Substitutions in an antibody Fv against a cold shock domain-containing protein

The target is the cold shock domain-containing protein from Chloroflexota bacterium: MLSQRLALTEAVPWWSRARLGRRAVVSTSRRTASVPEGRIKKIIHDRGFGFVRADDGNEVFFHRTELSTVDFDALEEGQAVTFDVVNSPKGPRARNMKQTG

The starting Fv, with heavy (HC) and light (LC) chains each numbered sequentially: VH: DVQLQESGPSLVKPSQTLSLTCSVTGDSVTRRNWSWIRKFPGNRLEYMGYVTIKGNTGYNPSLKSRISITRDTSKNQYYLDLNSVTTEDTATYYCANRNLEYWGQGTLVTVSA VL: DIVLTQSPATLSVTPGNSVSLSCRASQSVDELLHWYQQKSHESPRLLIKAADERLSGIPSRFSGSGSGTDFTLSINSVETEDFGMYFCQQDYQPILTFGGGTKLEIK

Folding the sequences together gives this model.
Amino acid sequence: MLSQRLALTEAVPWWSRARLGRRAVVSTSRRTASVPEGRIKKIIHDRGFGFVRADDGNEVFFHRTELSTVDFDALEEGQAVTFDVVNSPKGPRARNMKQTG
Amino acid sequence: DVQLQESGPSLVKPSQTLSLTCSVTGDSVTRRNWSWIRKFPGNRLEYMGYVTIKGNTGYNPSLKSRISITRDTSKNQYYLDLNSVTTEDTATYYCANRNLEYWGQGTLVTVSA
Amino acid sequence: DIVLTQSPATLSVTPGNSVSLSCRASQSVDELLHWYQQKSHESPRLLIKAADERLSGIPSRFSGSGSGTDFTLSINSVETEDFGMYFCQQDYQPILTFGGGTKLEIK
């Protein structure tokens, strides 16, 4: 018996694996509040994207094109970053990501 | 700010190797990922390939066996070599960063007997 | 092999009017679609990244929308300096591809 259906291979977006923390509710009541902060959780170098763990516990997708002042391949997992969060049809994504010193 | 300038021959004969240089100022060539792009007569753009900070390359499959992208850290330059050119390789060639935010001015290369 | 089809190929407009340029991808590229302007004898200039993110210094009359396969660049109240070529570019795959372009010209 060949059970070959082990992975989700359909068009589930890669950022759909981002998970919200149980208690992590993004307080969006201010909308113009401080820029979210977090740390790089995972980098997929050959595909040009990764995930950041926001300080509120949420995981947020980012693409290398959001790193205009520092190159994507200079990032390391655990690096502190700031970013804006925007909604997309397939989940939250980061915008204007910058590493913090 | 980062600035890019292409240099090299404007005329290359068929079957020869087209060799272009991109001179980088305002940053180290080893701190960014870099690209080559070309624009054919008729306004069609083609992404040729890239080289990363770590020296890894990715090439357009249409050019795979003919293209090489390399760097020289001592001169702060990166290069395009395109082997066995034909008249179909006549184009304006651009260097740019990987995100295509900074572009050189472009250099026209004509392949003609 | 992601093909980007831009329409129309040429768009004639009187300055002051608004236009929309279309880019359709042969498969989903999520939001990873960028827009460039290229004027005669100039290098391409990035206007909009990630479908809707206008770069610093780009006039607010430019805006982008869409996700998946259908994308639009809108120019509200076209100015004379806006005439030229417009290209979309997908960044879903490591080897990038461009659309065939839309020429925006004076009517």

All structures and binding outcomes here are computed predictions, not measurements.

1. LC K49->R/E53->D. Framework residue LC K49 hydrogen-bonds to the backbone of target T65 and pairs with target E66. LC E53, in CDR-L2, sits near that same acid and forms a salt bridge with target R95. Predicted binding is far worse than for the starting design, which stays. The variant has no reliable pose. Both charges are conserved, so side-chain reach or shape may matter at one or both sites.

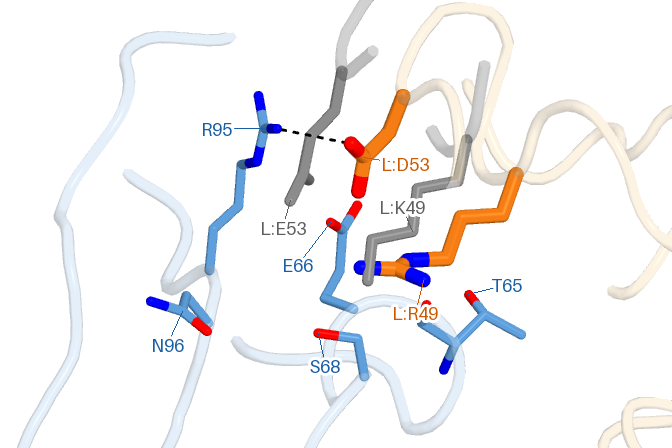
LC K49->R and E53->D near target T65, E66 and R95, with old side chains gray, new ones orange and target residues blue. In every panel, a dashed line is a polar contact in that particular model; some don't hold up in repeat predictions, and the text doesn't count them.

2. HC R32->I/K54->Y. HC R32 only grazes target S68 and D71, and HC K54 grazes target D73. The variant is predicted to underperform the starting design by a wide margin. It cannot be placed with confidence, and such faint contacts hardly explain the drop, though removing two positive charges near an acidic patch could contribute.

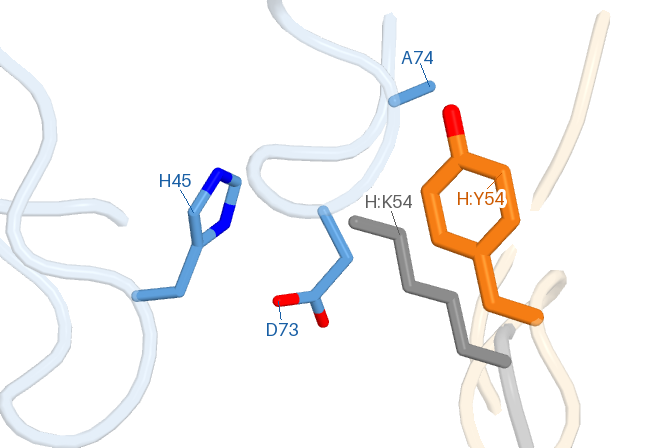
HC K54->Y beside target H45, D73 and A74.

3. LC H34->L/Y92->I. LC H34 rests against target T65, while LC Y92 just brushes target R47. With these substitutions, the Fv is expected to bind far less avidly. No dependable pose emerges. Leucine may suit the threonine's hydroxyl less well than a polar histidine does, but the two changes cannot be separated.

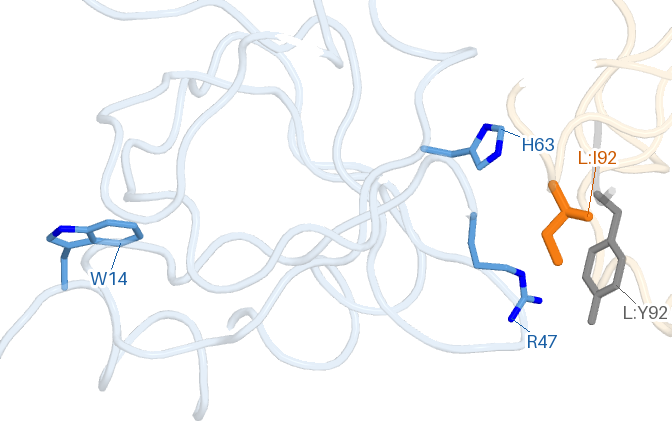
LC Y92->I with target W14, R47 and H63.

4. HC N99->G/LC H34->Q. HC N99, in CDR-H3, hydrogen-bonds to the backbone and side chain of target R64, and both old residues lean on target T65. The computed verdict is much weaker binding. The new contacts are uncertain, but glycine has no amide for those hydrogen bonds and may also loosen the loop.

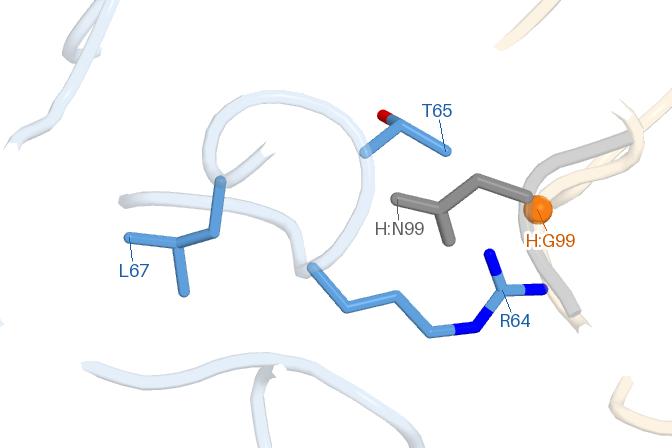
HC N99->G overlaid on the earlier pose, near target R64, T65 and L67.

5. HC N33->S/LC L32->I/LC P94->N. HC N33, in CDR-H1, hydrogen-bonds to target D71 and D73. LC L32 lies against target H63, and LC P94 skims target D46. Predicted binding improves, making this the best design so far, with all three substitutions carried forward. Serine keeps the hydrogen bonds, isoleucine still meets H63, and asparagine makes only glancing contact. Target R64 actually loses a hydrogen bond from HC N99 and its salt bridge with LC D91, so the contacts do not explain the gain.

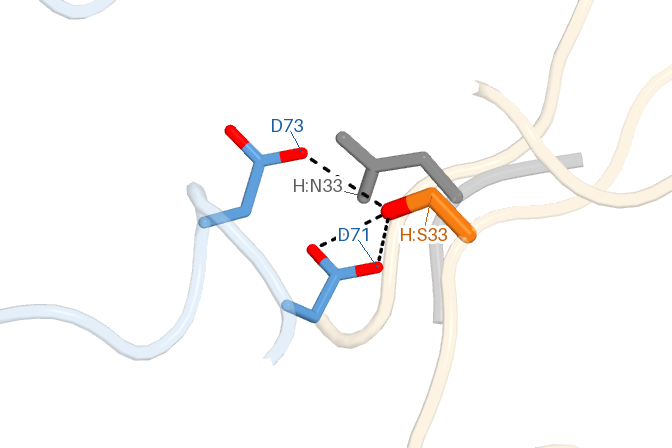
HC N33->S next to target D71 and D73.

6. LC E31->R/D91->E/Y92->I. LC E31 forms a salt bridge with target R93. LC D91, in CDR-L3, sits against target H63 and T65, with a backbone hydrogen bond to the histidine, and LC Y92 brushes target R47. Modelled binding is far worse than for the best design so far. The pose shifts: LC E91 pairs with target R64 and LC I92 takes over the bond to H63, but LC R31 loses the R93 bridge and lands near target R95. Repulsion between these arginines is one plausible cost, as is HC N99 losing its hold on R64.

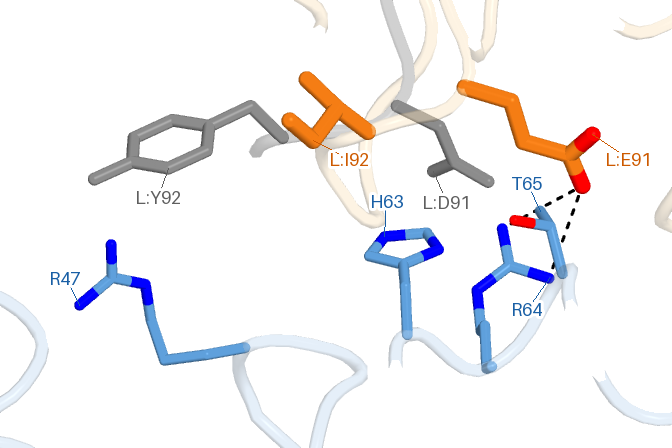
LC D91->E and Y92->I among target R47, H63, R64 and T65.

7. LC D91->L. This changes only the aspartate beside target H63 and T65. In the prediction, the variant falls far short of the best design so far. Leucine still touches T65 and makes backbone hydrogen bonds to target H63 and R64, but the pose moves, and HC R98 and N99 no longer nestle against R64. The short, polar acid probably helps seat both chains on this stretch.

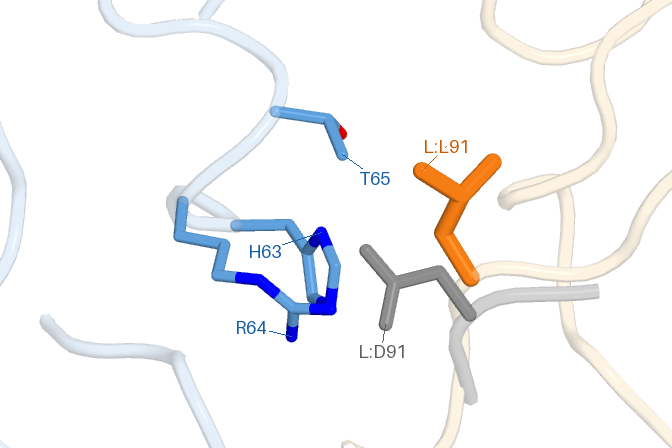
LC D91->L beside target H63, R64 and T65.

8. LC E31->R/D91->S. The glutamate pairs with target R93, and the aspartate contacts target H63 and T65. The Fv is expected to bind much less tightly. No trustworthy pose is found. Removing two acids and adding an arginine likely makes the LC a poor match for this arginine-rich surface.

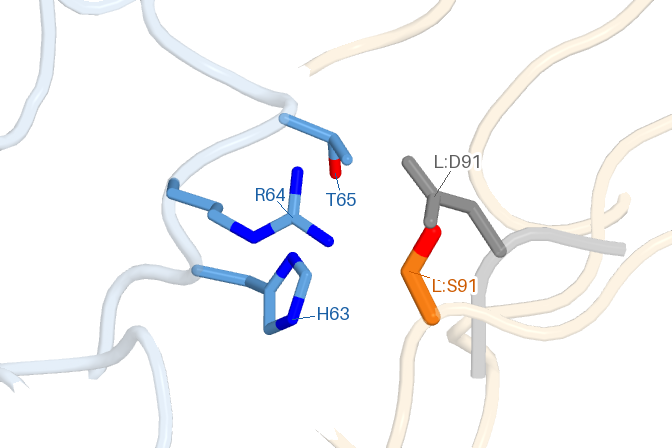
LC D91->S with target H63, R64 and T65.

9. HC I53->K/HC N99->Y/LC E53->M. HC I53, in CDR-H2, covers target D71, D73 and A74. HC N99 bonds to the backbone of target R64, and LC E53 pairs with target R95. Computed binding is sharply worsened. Without a credible pose the cause is open: lost packing, a crowded tyrosine and a missing salt bridge are all candidates.

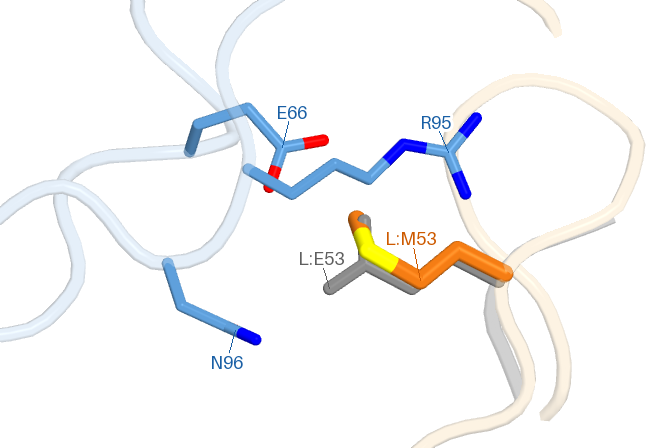
LC E53->M overlaid on the earlier pose, near target E66, R95 and N96.

10. LC E31->V/K49->S/D91->H. The old residues respectively pair with target R93, bond to the backbone of target T65, and contact target H63 and T65. Predicted binding deteriorates greatly. The variant has no well-defined placement. It again removes two LC acids, which may be costly, although no single substitution can be blamed.

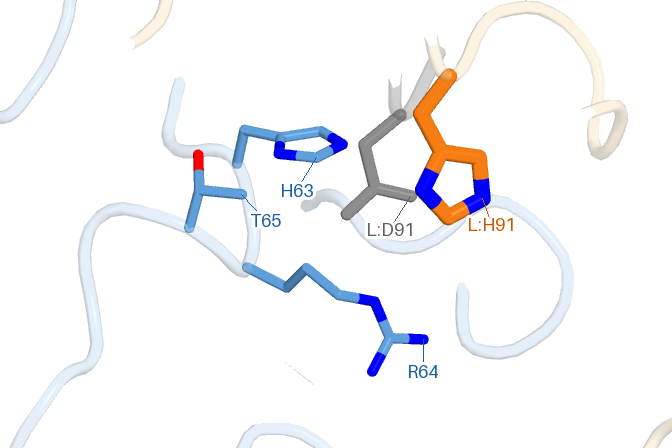
LC D91->H overlaid on the earlier pose, near target H63, R64 and T65.

11. LC E53->M. The glutamate lies along target R95 and forms a salt bridge with it, despite the nearby negative charge of target E66. Predicted binding is far below that of the best design so far. Methionine only skims target E66, R95 and N96, and HC N99 loses its packing against target R64. The pairing with R95 appears to be worth much more than relief from the neighboring acid.

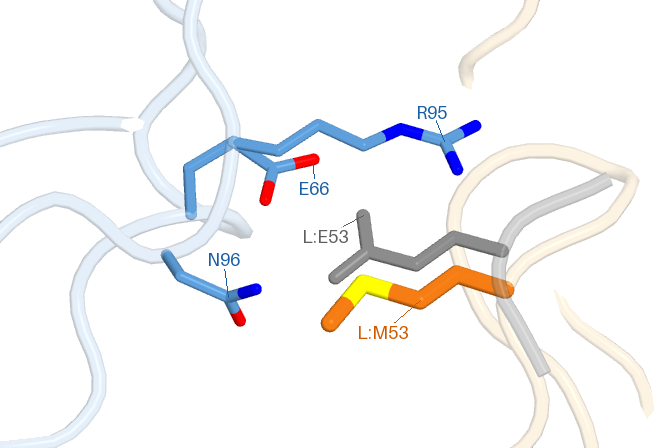
LC E53->M beside target E66, R95 and N96.

12. LC I32->L. This restores the starting residue in CDR-L1, where isoleucine touches target H63. The variant is predicted to outperform the best design so far and replaces it, retaining HC S33 and LC N94. Leucine also touches H63. Target R64 regains its hydrogen bond with HC N99 and its salt bridge with LC D91, and HC R98 pairs with target D73. Branching farther from the backbone may let leucine settle the surrounding loops better than isoleucine does.

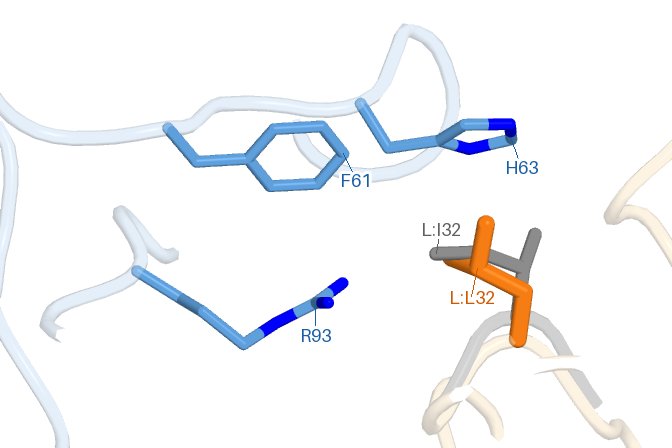
LC I32->L among target F61, H63 and R93.

13. HC R32->N/HC S33->R/LC Y92->W. HC R32 lightly touches target S68, T69 and D71, HC S33 hydrogen-bonds to D71, and LC Y92 has no lasting contact. The Fv is expected to bind far less avidly. Its pose is unresolved. Although arginine complements the aspartate's charge, it may be too large for a site that accepts serine or asparagine, and the other substitutions could also contribute.

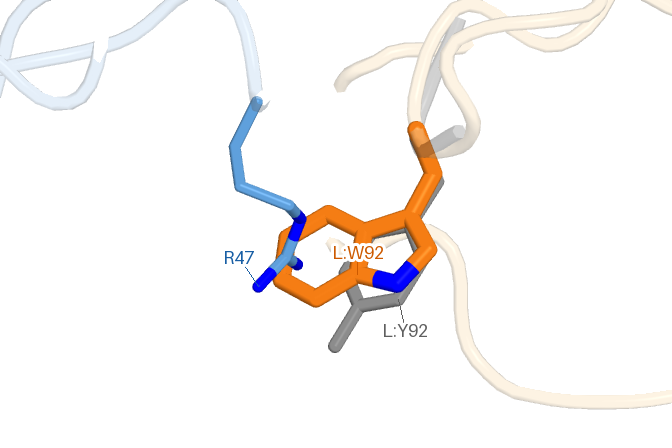
LC Y92->W overlaid on the earlier pose, near target R47.

14. LC D30->E/N94->Y. LC D30 forms a salt bridge with target K90, and LC N94 now hydrogen-bonds to the backbone of target D46. The computed verdict is weaker binding, so neither is kept. The longer glutamate reaches both K90 and target R93, while tyrosine finds no steady partner. Losing the backbone bond may outweigh the extra salt bridge.

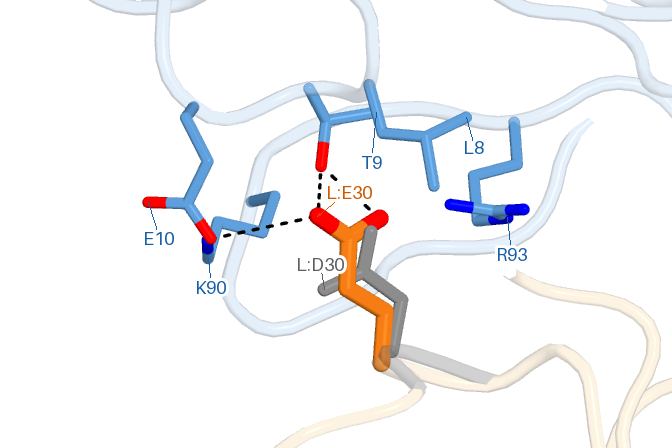
LC D30->E near target K90 and R93, with the earlier binder overlaid on the new pose.

15. HC R32->W/LC L32->Q. The arginine only grazes target S68, T69 and D71, and the leucine rests on target H63. Predicted binding improves, and both substitutions are kept. Tryptophan lies across target T69, V70 and D71. Glutamine stays against H63 and hydrogen-bonds to it and to target T65 and R93. Target R64 again loses a hydrogen bond from HC N99 and the LC D91 salt bridge. Broader packing, new hydrogen bonds or both probably more than compensate.

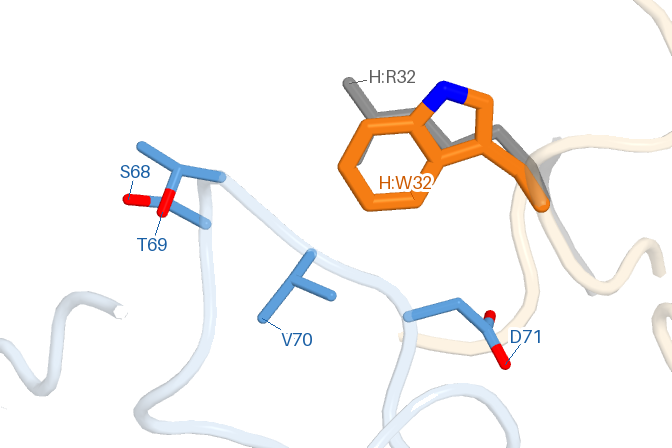
HC R32->W beside target S68, T69, V70 and D71.

The best design overall carries HC R32->W/N33->S and LC L32->Q/P94->N. It has a confidently modelled interface and is predicted to bind far better than the start: VH: DVQLQESGPSLVKPSQTLSLTCSVTGDSVTRWSWSWIRKFPGNRLEYMGYVTIKGNTGYNPSLKSRISITRDTSKNQYYLDLNSVTTEDTATYYCANRNLEYWGQGTLVTVSA VL: DIVLTQSPATLSVTPGNSVSLSCRASQSVDEQLHWYQQKSHESPRLLIKAADERLSGIPSRFSGSGSGTDFTLSINSVETEDFGMYFCQQDYQNILTFGGGTKLEIK

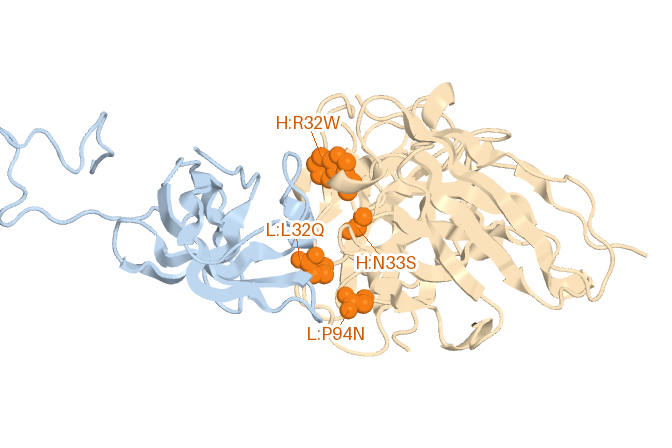
The final complex, with the target pale blue, the binder pale orange and side chains that differ from the start as orange spheres.

For this target, the predictions favor an acidic LC surface facing its basic residues: LC D30 for target K90, LC E31 for target R93, and LC D52 and E53 for target R95. The evidence is clearest for LC E53 and for LC D91, beside target H63 and T65, since a lone hydrophobic substitution at either sharply lowers predicted binding.

Around target H63 to E66, they favor polar side chains that can both pack and hydrogen-bond, as with LC Q32, H34 and K49 and HC N99. At LC position 32, leucine fares better than isoleucine. Along target T69 to A74, the preferred arrangement is a small hydrogen-bonding residue, HC S33, with broad packing from HC W32 and I53. LC N94 adds a bond to the backbone of target D46. Most of these preferences rest on combined substitutions, so they are less certain.

The predictions argue against stripping or reversing the LC acids, adding bulk at HC position 33, or putting glycine or tyrosine at HC position 99. Conserving a charge or gaining a salt bridge is not enough by itself, as variants doing each still lose predicted binding.